# Mutating a minibinder against a PEP-CTERM protein

The surface this binder covers is largely nonpolar, with polar side chains and exposed backbone scattered through it. It spans a helix near the target's N-terminus, a group of strands and the neighbouring loops. The target is a PEP-CTERM protein sorting domain-containing protein from Phycisphaerae, possibly a single domain of it, and the binder is an 83-residue minibinder with three helices.

Target sequence: MKTIALAAVAGLATVASAGADFSLTLVPSAMTVDVSGGAATITIDVIGDSSFGTHMLGGAFTLGSSNALVTDMAWSPASWSSFNTDDGYAGNGNYNQVIFGQLVIPGVPPFDVPAAGSDLGSSIGSFTVTFDGGSGIVDFGLTAGSPFTLEAIDVNTGGTFQSADGSLSLNGASVNVIPAPSAMALLGLGGLVAGRRRR

Starting binder: SEELRKALKALFKEVEKAAREFRKARAEGKLTKKSVVEKIMFFQDSVYIFVAAGVDGDPELKEMKDEALVYFIEALEAYKEFQ

Predicted complex (target, then binder):
Amino acid sequence: MKTIALAAVAGLATVASAGADFSLTLVPSAMTVDVSGGAATITIDVIGDSSFGTHMLGGAFTLGSSNALVTDMAWSPASWSSFNTDDGYAGNGNYNQVIFGQLVIPGVPPFDVPAAGSDLGSSIGSFTVTFDGGSGIVDFGLTAGSPFTLEAIDVNTGGTFQSADGSLSLNGASVNVIPAPSAMALLGLGGLVAGRRRR
Amino acid sequence: SEELRKALKALFKEVEKAAREFRKARAEGKLTKKSVVEKIMFFQDSVYIFVAAGVDGDPELKEMKDEALVYFIEALEAYKEFQ
């Protein structure tokens, strides 16, 4: 027999609800990174949100850029996530799947209190991203995890929401990798200043 | 309803199957961090379905919910061994 579909049983167990609109959003600590002095590192926060619910329960995703300017990446899940997987850096600015989550069941100790920091619109965790070896724009994108969906809970009602029943917006980010304004960038300015020192 | 009750019993058969698979893998030393998290996610989703169904007034279904929660806790304890 085929495995029973959890969604079908969930539909029988709950009043039908409007699908929640989930989002994952990348928020870099800087939009411009200077590698003229060698490798440079920033963080990229992952913000999880939903149109319904109060707190994040869990989910999975991957991150990619397919860009050689990224020389290393590491994932640090937020402290509220009590169970995690991390399939690791895949090279070339691509990161394999991460899973994060917590159990919250209102009225059932010890699971009746969501962990601090797990409010919707808060960080799920962050990537530490290292750049080196050139200049250019690096575009980071998210991909939904498989087979896991994003999930949220409304702690006031006990209702849960899944991105599979609604939608998931994946909001990436771009980072501009540059040399500092230096001798190369200032050659034009320095030449102008040297030739026009009249103030 | 009787349709819901039958569905919850079918879900619990899958919960028991998952628990047997988990315990066998643990006894054989075959658990991986990823396989444990997959079981955590399945048991968590199953517990939420029983909670949403409001089974506490039905002793048989309440026991199924409570057992699913036990399996979740067992998987979470195994997860801590990888930390």

All structures and binding effects here are computed, and only experiments could confirm them. Each trial makes one mutation in the parent sequence, meaning the best design so far.

## Trial 1: E14D

The binder with E14D is predicted to roughly match the parent sequence. In helix 1, E14 rests against target I4, whereas the shorter aspartate only grazes target A5. With the negative charge preserved, that packing appears dispensable. The parent keeps E14.

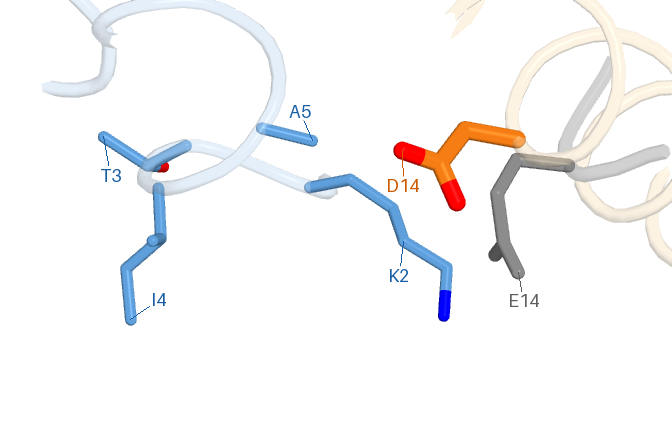
E14D near target T3, I4 and A5, with the old side chain gray, the new one orange and target residues blue. The close-ups each come from a single predicted structure, whose polar contacts are dashed; the text follows the consensus of the predictions, so the two can differ.

## Trial 2: K33E

With K33E present, the binder's hold on the target is expected to stay about the same. Lysine and glutamate alike only brush target N84 and T85 from helix 2, which may explain why reversing the charge matters so little, despite some shifted contacts elsewhere. The mutation is not kept.

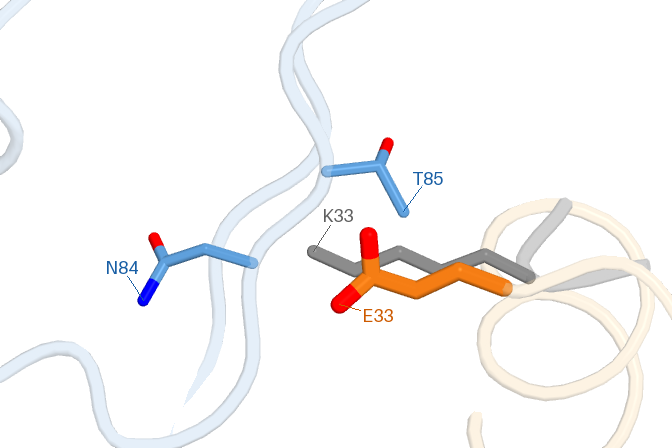
K33E beside target N84 and T85.

## Trial 3: L76I

Benchmarked against the parent sequence, the L76I variant ranks higher for predicted binding. L76, in helix 3, has no lasting contact with the target, but isoleucine reaches target loop residues L103 and F111. Branching closer to the backbone probably suits this nonpolar patch. Elsewhere, binder K34 gains packing against target I99, and binder D45 gains a hydrogen bond to target Q162. L76I is carried forward.

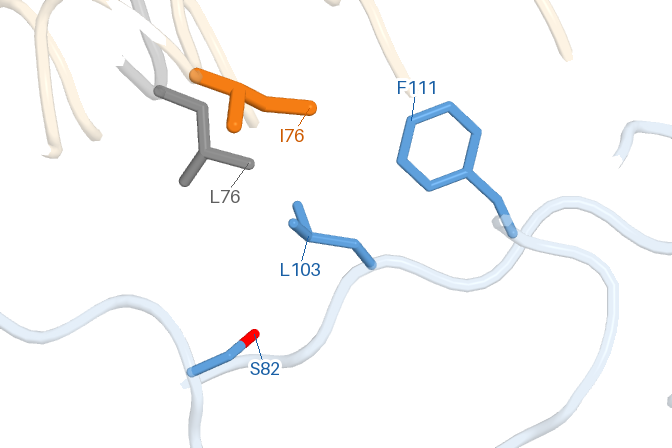
L76I with target S82, L103 and F111.

## Trial 4: I49A

I49A gives a better binder in the prediction. Although I49 in helix 2 touches the target's helix in the starting design, it has no consistent contact in the current parent. Alanine sits against target V9, and binder L4, A7 and L11 gain contacts with target V9, A8 and A5, respectively. Removing bulk may let the target's helix settle against helix 1. The parent sequence now carries I49A/L76I.

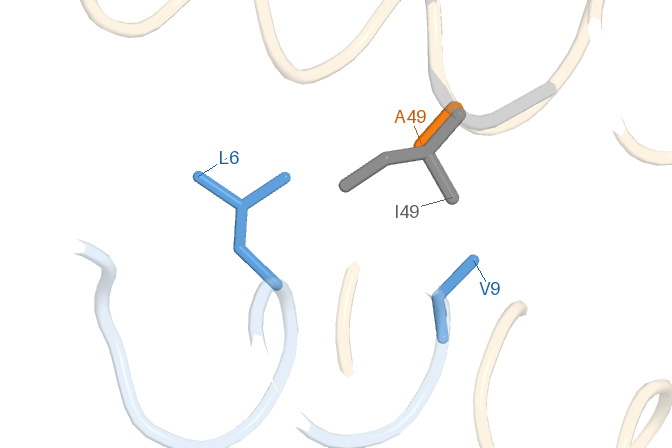
I49A near target L6 and V9, with the old binder superimposed on the new pose.

## Trial 5: K34Y

The K34Y variant is weighed against the parent sequence, and its predicted binding is far worse. K34 in helix 2 forms a salt bridge with target D87 and lies against target I99. Tyrosine keeps the packing but has no positive charge to offer. Binder M41 and Q44 also lose contacts, suggesting that the salt bridge helps seat the helix. K34 stays.

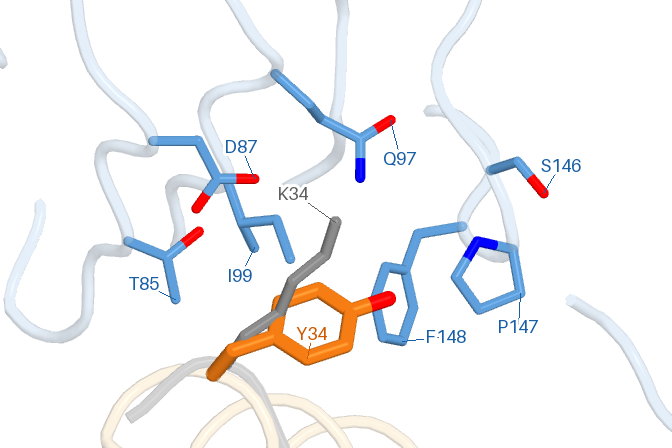
K34Y among target T85, D87, Q97 and I99.

## Trial 6: Y79W

Y79W on this target means a probable large impairment. At the end of helix 3, Y79 lays its ring against target F83 and hydrogen-bonds to the backbone of target N84. The tryptophan variant cannot be placed reliably, so its contacts are unknown. A larger ring without the hydroxyl may be unable to do both jobs, and Y79 is retained.

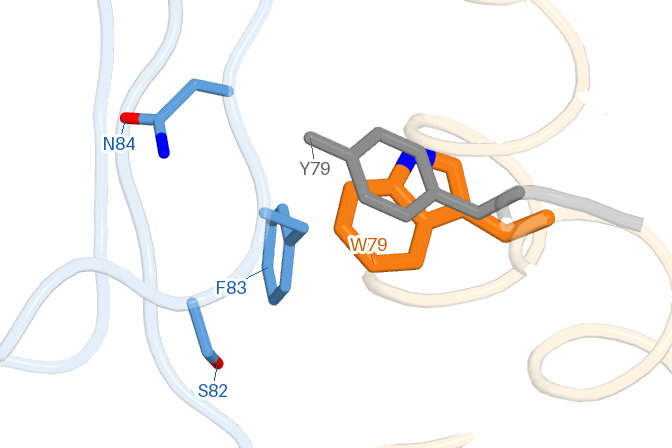
Y79W beside target S82, F83 and N84.

## Trial 7: A7Y

The binder with A7Y is about level with the parent sequence in modelled binding. A7 in helix 1 nestles against target A8 and V9, while tyrosine merely skims target L6. Binder E3, L8 and L11 lose contacts too, so the contacts do not explain the neutral result. The parent is unchanged.

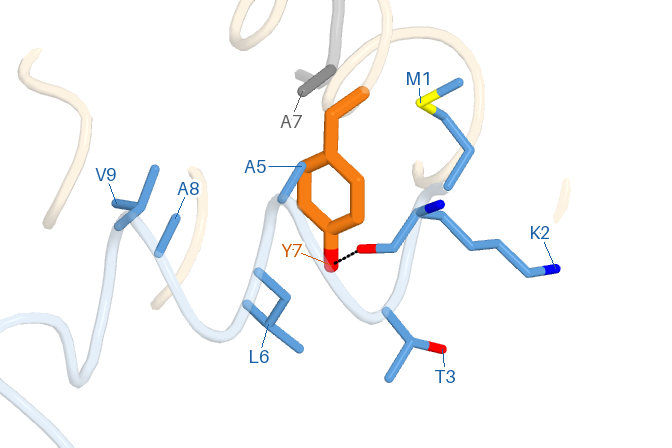
A7Y near target A5, L6, A8 and V9.

## Trial 8: M41L

With M41L in place, the binder's hold is expected to loosen sharply. From the middle of helix 2, M41 reaches into a pocket lined by target G59, F83, I99, P147 and F148. Leucine keeps only P147 and F148. It is similarly hydrophobic, but its shorter, branched shape seems unable to span the pocket. The mutation is dropped.

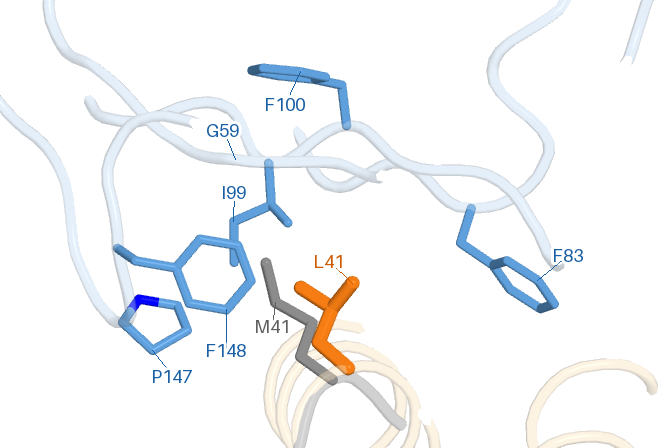
M41L among target G59, F83, I99, P147 and F148.

## Trial 9: I73T

Set against the parent sequence, the I73T variant ranks about equally for computed binding. I73 in helix 3 touches target F111, and the smaller, more polar threonine gives up that contact. The loss may be tolerable because binder F72 and I76 also cover F111. The parent keeps I73.

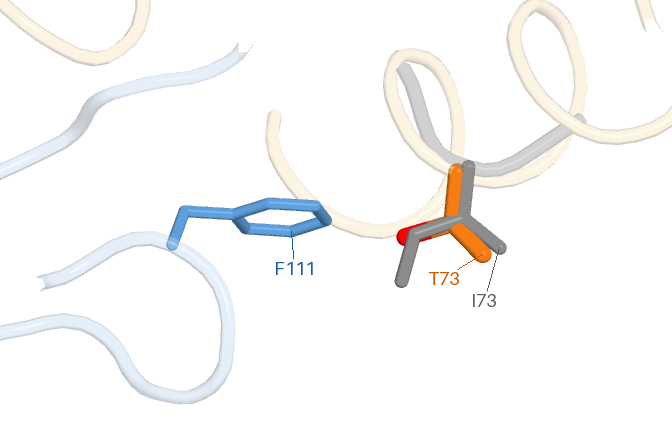
I73T next to target F111.

## Trial 10: D45Y

D45Y makes a far worse binder by prediction. D45 in helix 2 touches target L6 and hydrogen-bonds to target Q162, but lies near the like charge of target E151. Tyrosine removes that repulsion and hydrogen-bonds to the backbone of L6, yet forfeits the bond to Q162. Binder E3, L4 and A7 also lose contacts, so the bulky ring may displace the target's helix. D45 stays.

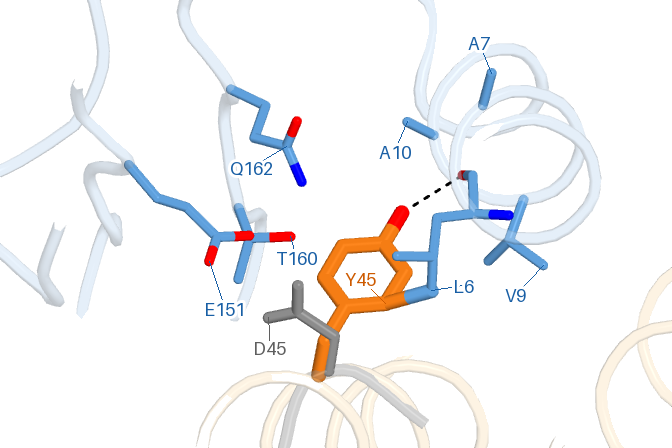
D45Y with target L6, E151 and Q162.

## Trial 11: M41F

When the M41F variant is compared with the parent sequence, its computed binding is judged far worse. Phenylalanine keeps most of methionine's pocket partners, exchanging target G59 for G58, while binder E14 and F42 lose touch with target T3. A rigid ring probably fits less comfortably than a flexible chain, even among similar neighbours. It is not adopted.

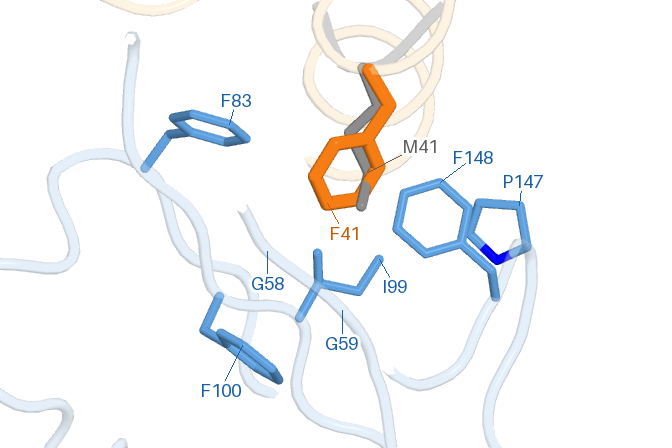
M41F among target G58, G59, F83, I99 and F148.

## Trial 12: E3F

For E3F, the forecast is a severe impairment. Both side chains contact target L12 from the start of helix 1. With phenylalanine, however, binder L4 loses target V9, and binder A7 loses target A8 and V9. The ring may disturb how the helices lie together, and a new contact between binder F42 and target K2 apparently does not compensate. E3 remains.

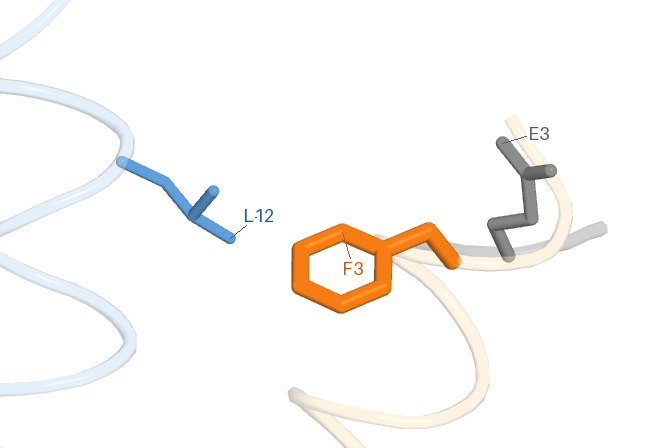
E3F beside target L12.

## Trial 13: M41Y

The binder with M41Y is predicted to underperform the parent sequence. Tyrosine keeps methionine's contacts with target F83, I99 and F148, loses P147, and adds hydrogen bonds to the backbone of target G59 and F100. Those bonds may be why it suffers less than phenylalanine, but helix 1 loses packing, and a ring again seems an awkward fit. M41 is retained.

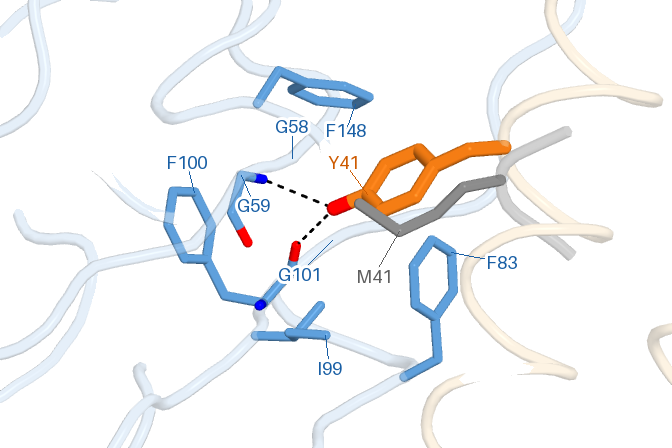
M41Y with target G59, F83, I99, F100 and F148.

## Trial 14: E14A

Once E14A is present, the binder's hold is expected to loosen. In the current parent, E14 hydrogen-bonds to target T3 and leans on target A5. Alanine cannot make that side-chain bond and scarcely reaches A5. Since aspartate is tolerated in the starting design, an acidic or polar group may matter more here than exact length. E14 stays.

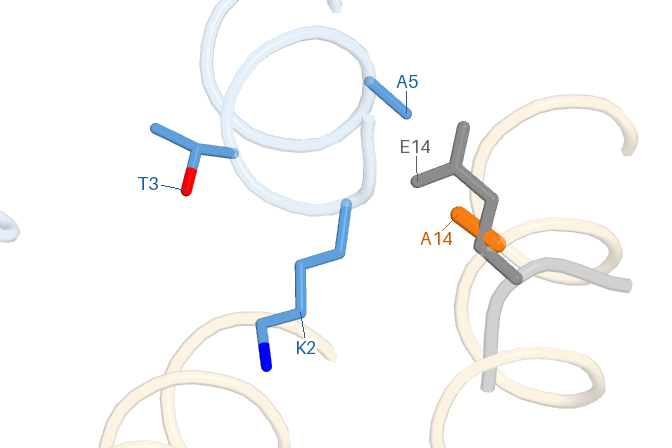
E14A near target K2, T3 and A5.

## Trial 15: Y79M

Benchmarked against the parent sequence, the Y79M variant ranks far lower for predicted binding. Methionine touches target T85, giving up tyrosine's contact with target F83 and its bond to the N84 backbone. Binder M41 also loses target G59 and I99, which suggests that Y79 helps hold the nearby interface in register. The parent is unchanged.

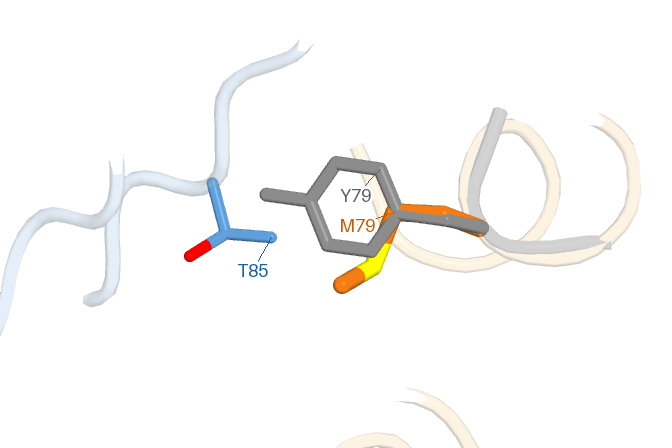
Y79M beside target T85, with the old binder superimposed on the new pose.

## Trial 16: Q44W

Q44W yields a much worse binder in the model. Q44 in helix 2 hydrogen-bonds to the backbone of target Q102 and V104. Tryptophan keeps the V104 bond and adds packing against target L57 and E151, but loses the Q102 bond, while binder V37, M41 and D45 also shed contacts. Glutamine's slim amide can both donate and accept hydrogen bonds, which probably suits this exposed backbone better. Q44 is kept.

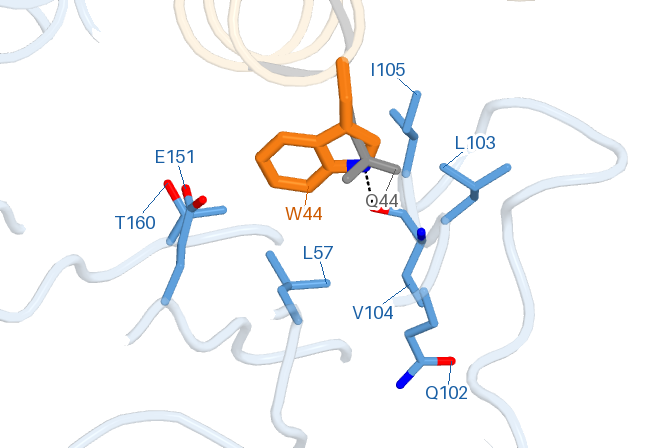
Q44W among target L57, Q102, V104, I105 and E151.

## Trial 17: Y79I

The Y79I variant is assessed against the parent sequence, and its predicted binding is far worse. Isoleucine has neither tyrosine's ring for target F83 nor its hydroxyl for the target N84 backbone. No dependable bound arrangement emerges, so this explanation is an inference, though it agrees with tryptophan and methionine also lacking that combination. Y79 remains.

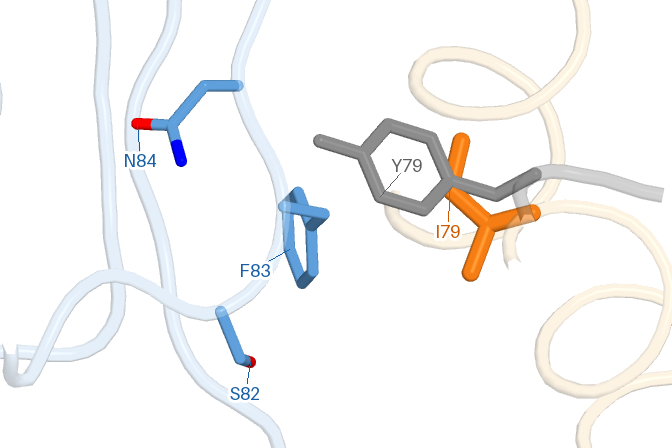
Y79I beside target S82, F83 and N84.

## Trial 18: Y48L

Y48L on this target brings a probable large improvement. In the current parent, Y48 in helix 2 spreads over target I105, P106, I153 and G158 to T160, hydrogen-bonding to the backbone of G158 and G159. Leucine touches only I105, I153, G158 and T160 and makes no such bonds, while binder Q44 gains packing against target L57. The compact side chain may let helix 2 sit more snugly, though the contacts alone do not explain so large a gain. Y48L is carried forward.

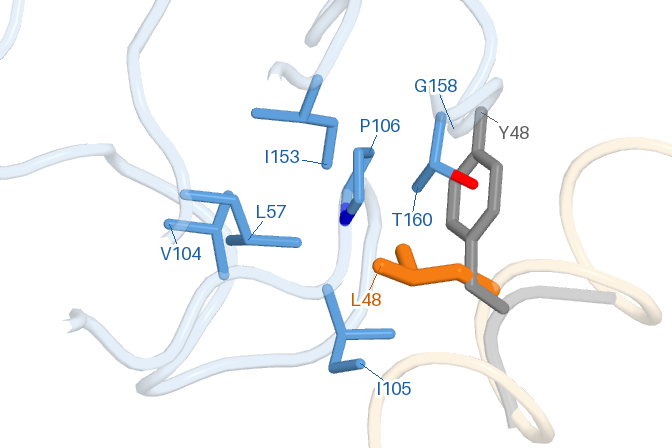
Y48L among target L57, I105, I153, G158 and T160.

## The resulting design

The best design carries Y48L/I49A/L76I. It is predicted to bind far better than the starting binder, and its interface is modelled with confidence.

Final sequence: SEELRKALKALFKEVEKAAREFRKARAEGKLTKKSVVEKIMFFQDSVLAFVAAGVDGDPELKEMKDEALVYFIEAIEAYKEFQ

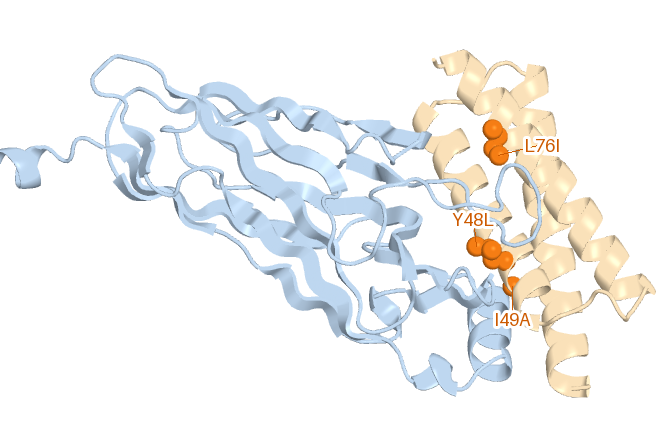
The whole final complex, with the target pale blue, the binder pale orange and the side chains of Y48L/I49A/L76I as orange spheres.

## What this target wants from a binder

The predictions favor an interface centred on binder helix 2. It calls for a positive K34 facing target D87, a flexible M41 in the pocket by target F83 and F148, and the Q44 amide against target backbone. Further along, aspartate is preferred to tyrosine at 45, leucine to tyrosine at 48, and a small alanine to isoleucine at 49.

On binder helix 3, the models favor the branched I76 against target L103 and F111, and Y79 with both its ring and its hydroxyl. Binder helix 1 does best lying along the target's helix, with an acidic residue at 14. Binder positions 7, 33 and 73 tolerate the one substitution tried at each.

The changes to avoid are replacing binder M41 or Y79, trimming E14 to alanine, and adding aromatic bulk at binder positions 3, 34, 44 or 45. On this surface, predicted binding seems to depend more on how well a side chain fits than on how much of the target it touches.